# Nanobody variants against an Acidaminococcus sensory transduction regulator

The nanobody covers a set of β-strands and their adjoining loops on a sensory transduction regulator from Acidaminococcus. This surface mixes exposed hydrophobic side chains with arginines and glutamates. All structures and outcomes here are computed rather than measured, so they are plausible but untested.

Target sequence: MEYNKGNSKKGRDPMNKRAERFKKFIADQKVEGFTIEEPKSEPNNLVLFRSNFRMDGNLLPFGIFVDDTPFAMIRVVVVAEALRDDNEKEVTGLINQLNLKYKPYKFYIDGAKNLMAESCVIFRDGEDAVGDMLLFVLNLAQQDLGKEYKAIMQTVWGKGSEDKKQN

Starting nanobody: QLQLVESGGGLVQPGGSLRLSCEASGFVSDLLSDYWYRQAPGKQRELVAFISTNRNSIYADSVKGRFTISRDNAKNTVYLQMNSLRPEDTAIYYCVTSIFTVRGYRRYWGKGTPVTVSS

This is the structural model for those sequences.
Amino acid sequence: MEYNKGNSKKGRDPMNKRAERFKKFIADQKVEGFTIEEPKSEPNNLVLFRSNFRMDGNLLPFGIFVDDTPFAMIRVVVVAEALRDDNEKEVTGLINQLNLKYKPYKFYIDGAKNLMAESCVIFRDGEDAVGDMLLFVLNLAQQDLGKEYKAIMQTVWGKGSEDKKQN
Amino acid sequence: QLQLVESGGGLVQPGGSLRLSCEASGFVSDLLSDYWYRQAPGKQRELVAFISTNRNSIYADSVKGRFTISRDNAKNTVYLQMNSLRPEDTAIYYCVTSIFTVRGYRRYWGKGTPVTVSS
Repeated sequence: MEYNKGNSKKGRDPMNKRAERFKKFIADQKVEGFTIEEPKSEPNNLVLFRSNFRMDGNLLPFGIFVDDTPFAMIRVVVVAEALRDDNEKEVTGLINQLNLKYKPYKFYIDGAKNLMAESCVIFRDGEDAVGDMLLFVLNLAQQDLGKEYKAIMQTVWGKGSEDKKQN
Repeated sequence: QLQLVESGGGLVQPGGSLRLSCEASGFVSDLLSDYWYRQAPGKQRELVAFISTNRNSIYADSVKGRFTISRDNAKNTVYLQMNSLRPEDTAIYYCVTSIFTVRGYRRYWGKGTPVTVSS
């Protein structure tokens, strides 16, 4: 996708300002591995910065969703397709415990049954520290998920069988 | 109705090459990221290669330098060029496409194409 829509007149529609600041910030910091997408079908001039965390040989996709609203969303796919009929009680209990433990994130199951971790960063108009704020929360999420990951995976995959005994 | 069809698998001798293809049809978007996974008999499914929408690539350590993922947007096709094949590369190879939007994250899987590397 072309961020410049060809050579237009002065005052062409740029990427939203917060996304431009974050794009410059990650370039200046030499942060690698992001793809930058401007999905034209989405409202509010959304820009999506996608990358992955690596944990125990797995890739955890994440996105930083920056648009014209005051809210930037950091969304991490902690375990894709995590919820099943045989683990719903255990996964729901895990999610409640994680939400009790951590202030910056909400953990939830999305419409595709993925276990998600999500943070909302709120900006005032004219905020200059967009890159610092987003990268700080992102690094914190990576650290906290790193601490929890083995227990999360054990809950999702290690206990779900109710067929060990007959009723 | 996004559909993925893999092709190009087969039997090959050690040291040989194969090129896997994954053609996407139905709803197709520039927002897709593509993966190749493989699953050997008796083993868990593992990531082989990833290509982002900007064509940045990530490889499993076991295939770096031997495998290359690429994308032809005009054909809606993702390729895996596999060179210097080894018996441990024997597996069913799956094409996977993901969409990540404000509405969530979804993965779509092909049926798989078998690759056998045998002397």

Numbering runs sequentially along each chain and follows no antibody scheme. Every mutation is in the binder and is made on the template, the best design up to that point.

## L31R, S98D and Y105N

This variant is predicted to bind far less strongly than the starting template. In the template, the backbone of CDR1 Leu31 hydrogen-bonds to target Arg50, as does CDR3 Ser98, while Tyr105 rests on target Pro61 and Val77. The variant cannot be placed reliably. Losing the ring or bringing a positive charge near Arg50 could each be responsible.

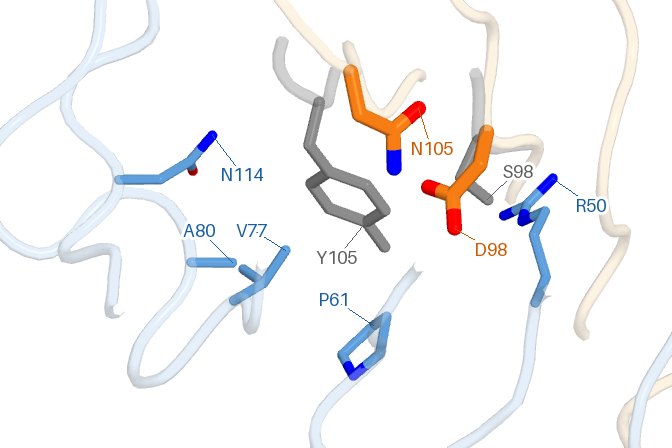
Y105N and S98D overlaid on the template's pose near target Arg50, Pro61 and Val77, with old side chains gray, new ones orange and target residues blue. These views use one predicted model apiece and draw its polar contacts as dashes; the discussion ignores those that don't recur across predictions.

## F100Q, T101M and V102E

CDR3 is changed by F100Q, T101M and V102E, and a large predicted impairment follows. The template's Phe100 lies among target Arg50, Pro61, Phe62, Phe65, Arg75, Val77 and Met116. Val102 also meets target Phe65, which Thr101 only grazes. No dependable pose emerges, plausibly because polar side chains suit this hydrophobic patch poorly.

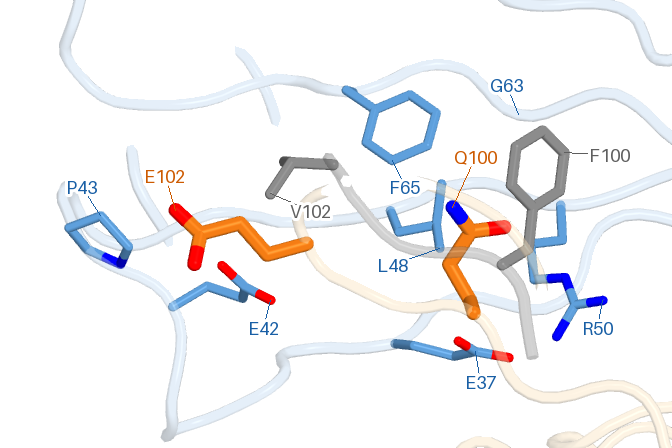
F100Q and V102E overlaid on the template's pose near target Glu42, Arg50 and Phe65.

## R107Y

R107Y renders the binder much less potent in the prediction. CDR3 Arg107 forms a salt bridge with Glu81 in a target loop, which neutral tyrosine cannot do. The lost charge or the bulky ring may be the cause, but the variant's placement is too uncertain to tell.

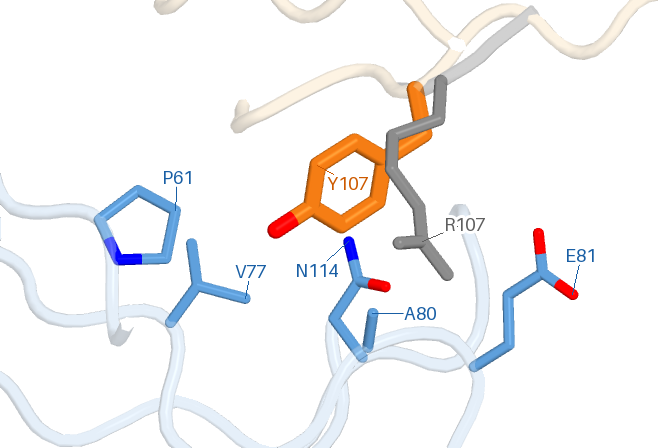
R107Y beside target Ala80 and Glu81.

## T53A and Y105F

It seems from the model that this variant binds more strongly, and it becomes the template. Phe105 keeps the packing against target Pro61 and Val77 and the backbone hydrogen bond to Asn114, so these contacts need no hydroxyl. CDR2 position 53 stays at the fringe, but neighbouring Asn54 gains hydrogen bonds to target Thr35 and the Phe34 backbone. The smaller alanine may let CDR2 settle, though neither mutation is tested alone.

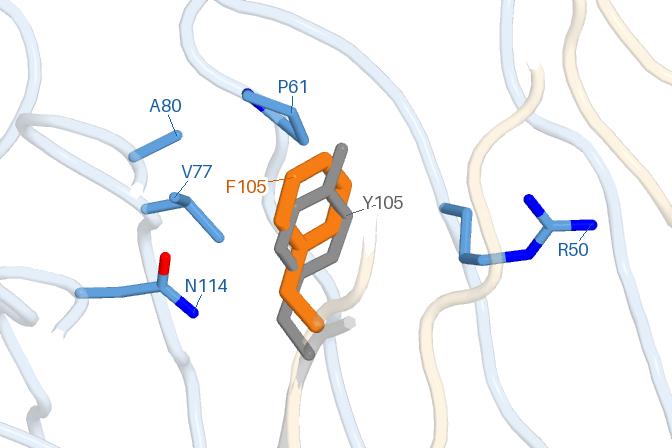
Y105F beside target Pro61, Val77 and Asn114.

## L31N and F105L

With L31N and F105L, a severe loss of computed binding follows. The template's Leu31 lies against target Glu37, and Phe105 covers target Pro61 and Val77. The variant finds no convincing pose. Leucine may be a poor substitute for a flat ring, although the polar Asn31 could also contribute.

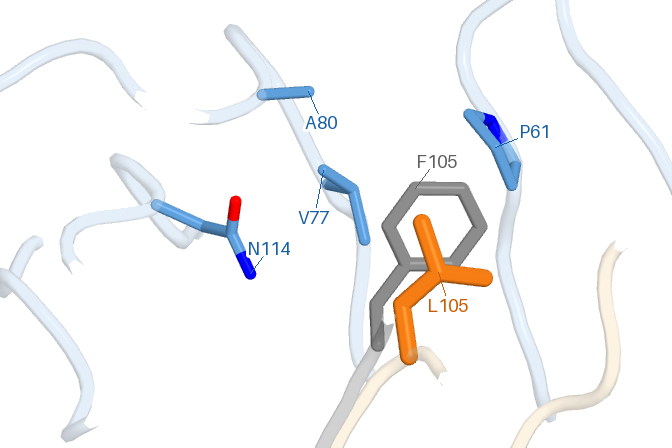
F105L beside target Pro61 and Val77.

## V102P and F105Y

V102P and F105Y make the binder less potent in the model. Pro102 retains valine's contacts with target Glu42 and Phe65 and adds Leu46, while Tyr105 adds a backbone hydrogen bond to target Asp110. Despite these and other gains, binder Phe100 loses its packing with target Pro61, and binder Phe50 with target Leu59. Proline's rigidity may shift how the binder sits.

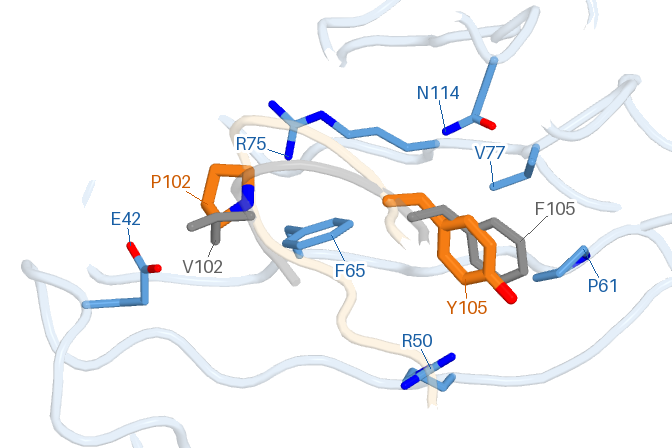
F105Y and V102P among target Glu42, Pro61, Phe65 and Val77.

## L31I, F50H and T101D

This variant is expected to bind far less strongly than the template. Ile31 still meets target Glu37 and Arg50, His50 still lies on target Leu59, and Asp101 skims target Phe65 as threonine does. These nearly unchanged contacts do not explain the drop.

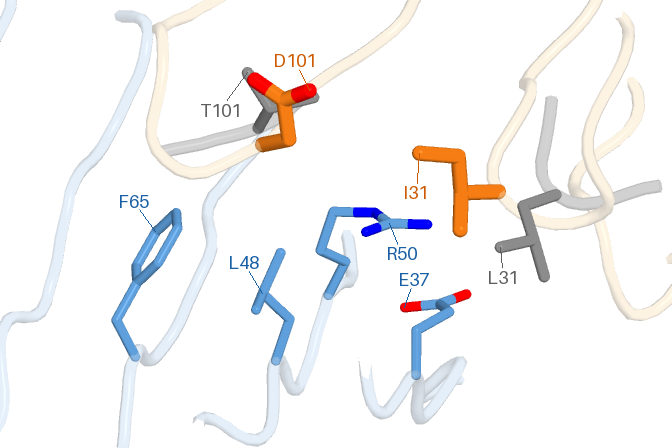
L31I and T101D near target Glu37, Arg50 and Phe65.

## F100L and R106Q

The binder takes on F100L and R106Q, and modelled binding falls sharply. In the template, Phe100 fits against the target strands around Phe62 and Val77, and Arg106 leans on target Ala112. No reliable arrangement is found for the variant. Leucine may underfill the phenylalanine site, but its effect cannot be separated from that of Gln106.

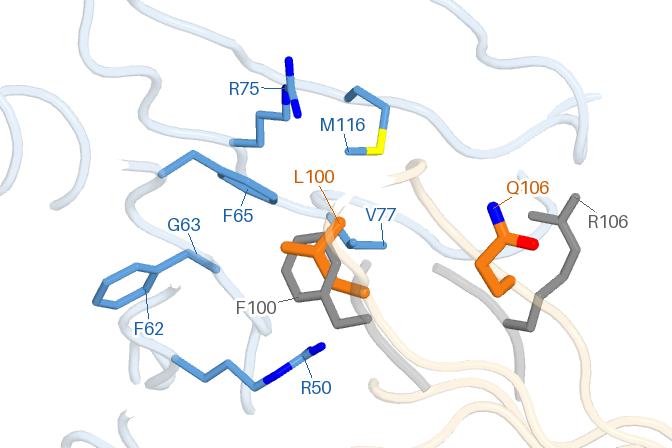
F100L and R106Q, with target Arg50, Phe62, Phe65 and Val77.

## L31H, Y35L and I58H

Together, L31H, Y35L and I58H leave the binder with much lower predicted potency. His31 loses leucine's packing with target Glu37 and the backbone hydrogen bond to Arg50, and Leu35 gives up tyrosine's light touch on target Pro61. His58 trades packing with target Leu59 for a hydrogen bond to target Arg54. Binder Asn54 also loses its hydrogen bonds, so the losses apparently outweigh the new bond.

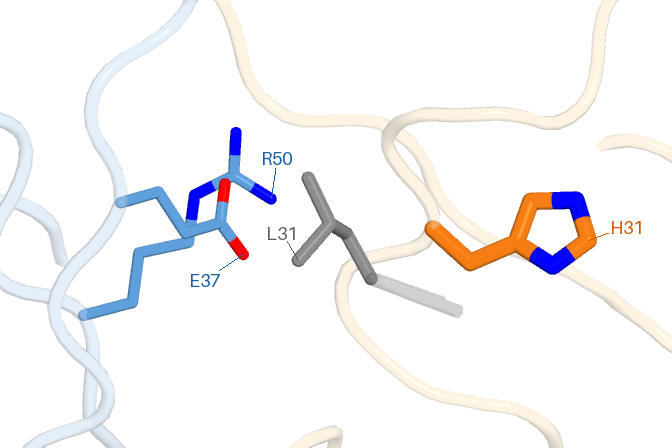
L31H beside target Glu37 and Arg50.

## L32D, S52N and F105Y

This variant appears in the model to bind more strongly, and all three mutations enter the template. Leu32 has no stable contact, whereas Asp32 forms a salt bridge with target Arg50. Binder Asn52 sits more firmly on target Thr35 than serine does, and Tyr105 keeps the contacts of phenylalanine.

Target Arg50 also changes partners, losing hydrogen bonds to binder Leu31 and Ser33 and gaining one to the Phe100 backbone. Pairing its charge is a plausible source of the gain, though no mutation is isolated.

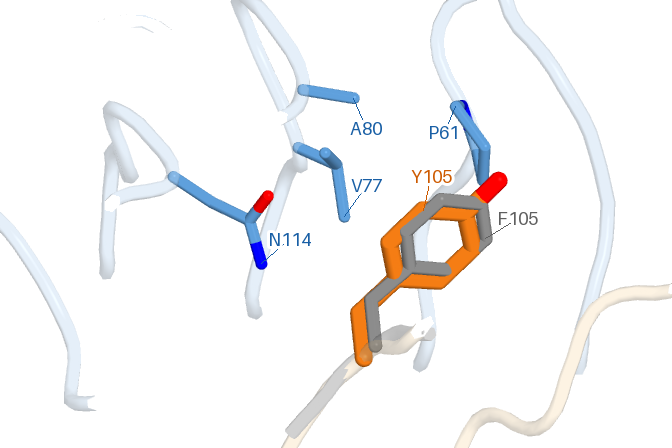
F105Y beside target Pro61, Val77 and Asn114.

## F100Y and R107Q

The binder is changed by F100Y and R107Q, and predicted binding suffers greatly. Tyr100 preserves the ring's packing and adds hydrogen bonds to the backbone of target Gly63 and Arg75. Gln107 rests on target Ala80, which Arg107 only brushes in this template. Binder Phe50 loses contact with target Asn52, but the contacts offer little reason for so large a decline.

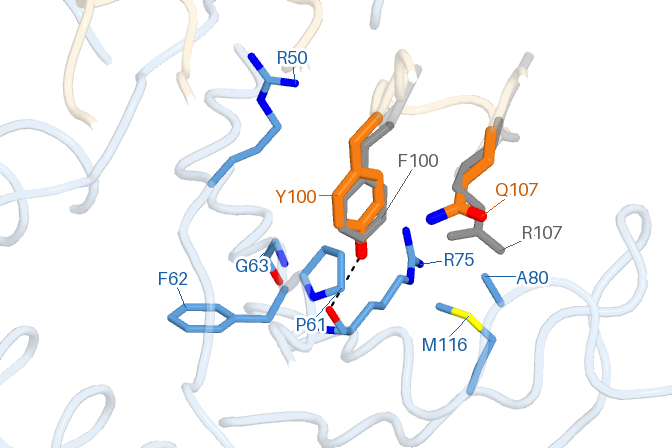
F100Y and R107Q near target Gly63, Arg75 and Ala80.

## F100Y

F100Y alone renders the binder far less potent in the computation. The ring keeps its neighbours and the residue gains a hydrogen bond to the backbone of target Arg75, but its own backbone bond to target Arg50 disappears. The added hydroxyl probably crowds the site or is costly to remove from water. This mutation could be enough to account for the previous variant's result.

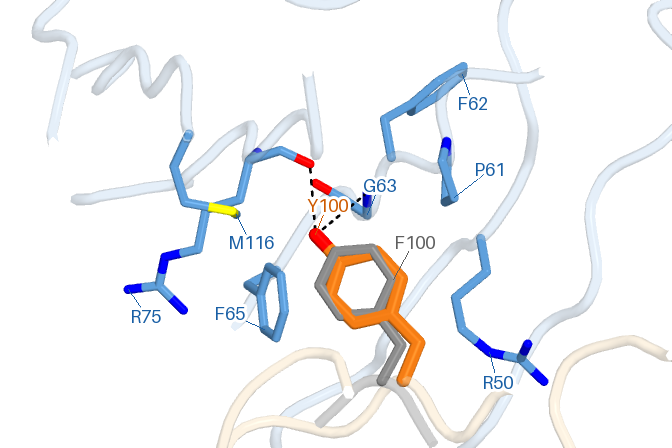
F100Y among target Arg50, Phe62, Gly63 and Arg75.

## Y105W and R106I

This variant is predicted to bind much more weakly than the template. There, Tyr105 lies on target Pro61 and Val77, and Arg106 on target Ala112. The variant has no trustworthy pose. Tryptophan may be too large, or the branched isoleucine may disturb the adjacent backbone bond to target Asn114.

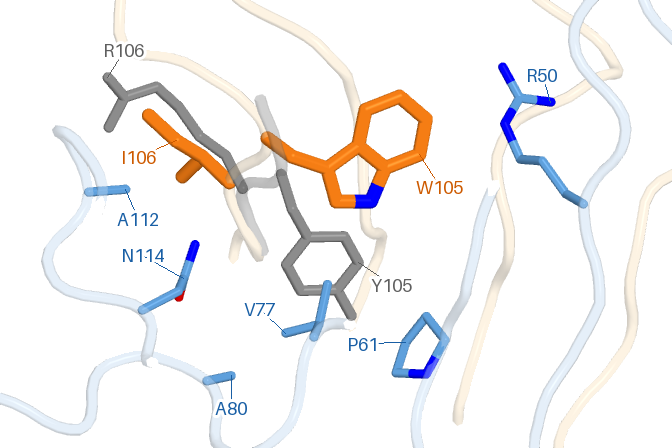
Y105W and R106I overlaid on the template's pose near target Pro61, Val77, Ala112 and Asn114.

## Y35I

Y35I brings a steep fall in computed binding. Tyr35 only grazes target Leu59 and Pro61, and isoleucine makes no lasting contact. So small a loss hardly explains the result. The tyrosine may instead support the binder's own loops.

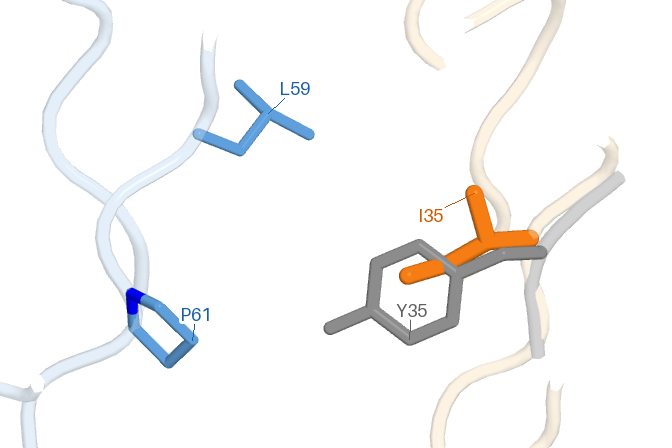
Y35I near target Leu59 and Pro61.

## D32P, N52T and Y105K

D32P, N52T and Y105K make the binder far less potent in the model. They remove the acid paired with target Arg50, alter the side chain on target Thr35, and replace the ring on target Pro61 and Val77 with a charged chain. The variant's position is unresolved, and any of these changes could contribute.

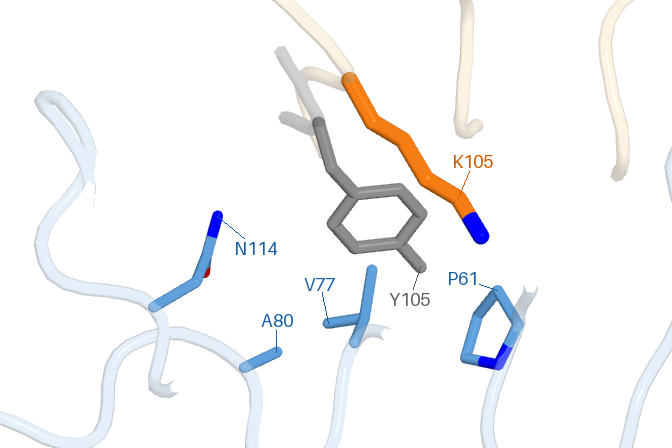
Y105K overlaid on the template's pose near target Pro61 and Val77.

## S33D

It seems from the prediction that the S33D variant binds more strongly, and it becomes the template. Ser33 has no persistent contact in the preceding template, while Asp33 forms a salt bridge with target Arg50, taking over from Asp32. Binder Leu31 regains its contact with target Glu37 and its backbone bond to Arg50, and binder Asp30 no longer sits close to the like-charged Glu37. Position 33 thus appears to pair with the arginine in a way that better suits the rest of CDR1.

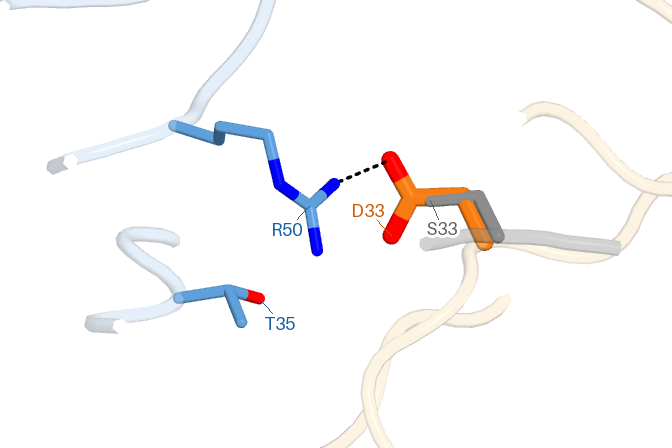
S33D beside target Thr35 and Arg50.

## I58L and F100L

The binder is changed by I58L and F100L, and a large impairment is predicted. Leu100 reaches target Arg50 and Phe62 but loses the ring's contacts with Pro61, Gly63, Arg75 and Val77. Leu58 keeps target Arg54 and loses Leu59. This supports the idea that leucine underfills the site at position 100, although it is again not tested alone.

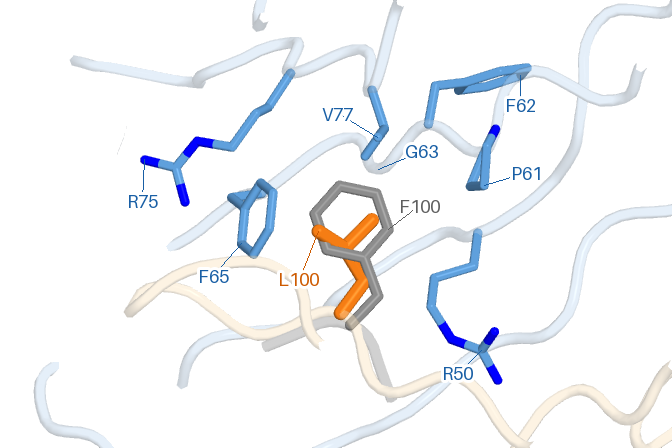
F100L among target Arg50, Pro61, Phe62 and Val77.

## N52S, V102E and R107I

N52S, V102E and R107I lower the binder's expected potency. Ser52 loses asparagine's hydrogen bond to the backbone of target Gly33. Glu102 still lies against target Phe65 but brings a negative charge close to Glu42. Ile107 touches target Ala80 and Glu81 without arginine's salt bridge or its hydrogen bond to the Asn167 backbone. Poorer charge matching probably contributes.

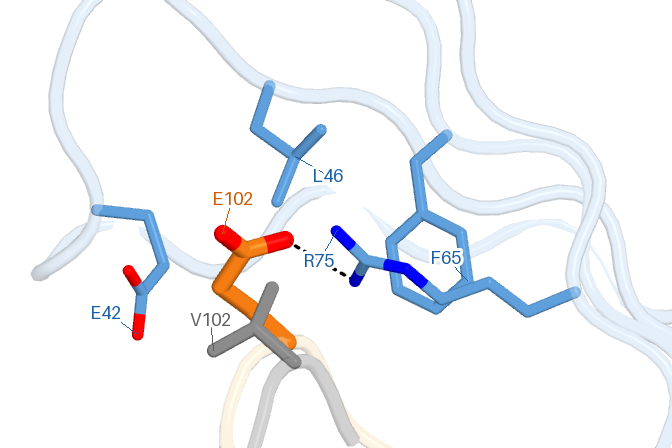
V102E beside target Glu42, Leu46 and Phe65.

## The design with L32D, S33D, S52N and T53A

The best design is the S33D variant, which is predicted to bind far more strongly than the start. It also carries L32D, S52N and T53A, with position 105 back at tyrosine.

Final sequence: QLQLVESGGGLVQPGGSLRLSCEASGFVSDLDDDYWYRQAPGKQRELVAFINANRNSIYADSVKGRFTISRDNAKNTVYLQMNSLRPEDTAIYYCVTSIFTVRGYRRYWGKGTPVTVSS

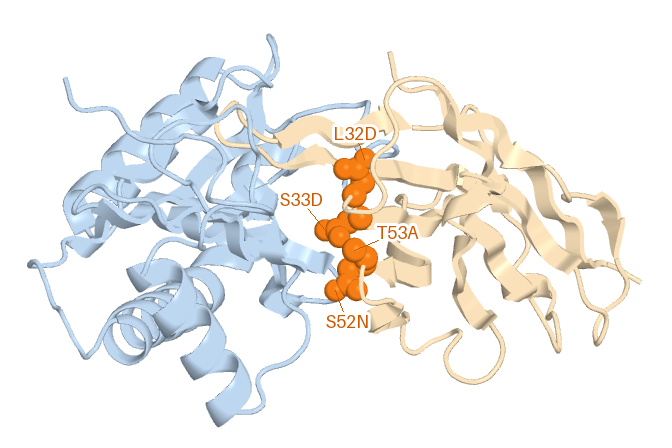
The whole complex, with the target pale blue, the binder pale orange and the side chains that differ from the start as orange spheres.

## What this target wants from a binder

The predictions favor an aromatic CDR3 lying across the target strands. Binder position 100 is best served by phenylalanine, against target Pro61, Phe62, Gly63 and Val77. Position 105 accepts tyrosine or phenylalanine, with its backbone bonded to target Asn114. Binder Val102 extends the hydrophobic contact to target Phe65, while binder Leu47, Phe50 and Ile58 cover target Leu59.

Around this core, the predictions favor complementary charges: binder Asp33 with target Arg50, binder Arg103 with target Glu42, and binder Arg107 with target Glu81. Binder Leu31 lies against target Glu37, and CDR2 Asn52 and Asn54 bond to the target backbone at Gly33 and Phe34.

The clearest mutations to avoid are F100Y, R107Y and Y35I, each of which greatly weakens predicted binding on its own. Combined mutations also argue, less directly, against non-aromatic residues at 100 or 105, tryptophan at 105, glutamate or proline at 102, and replacing Leu31.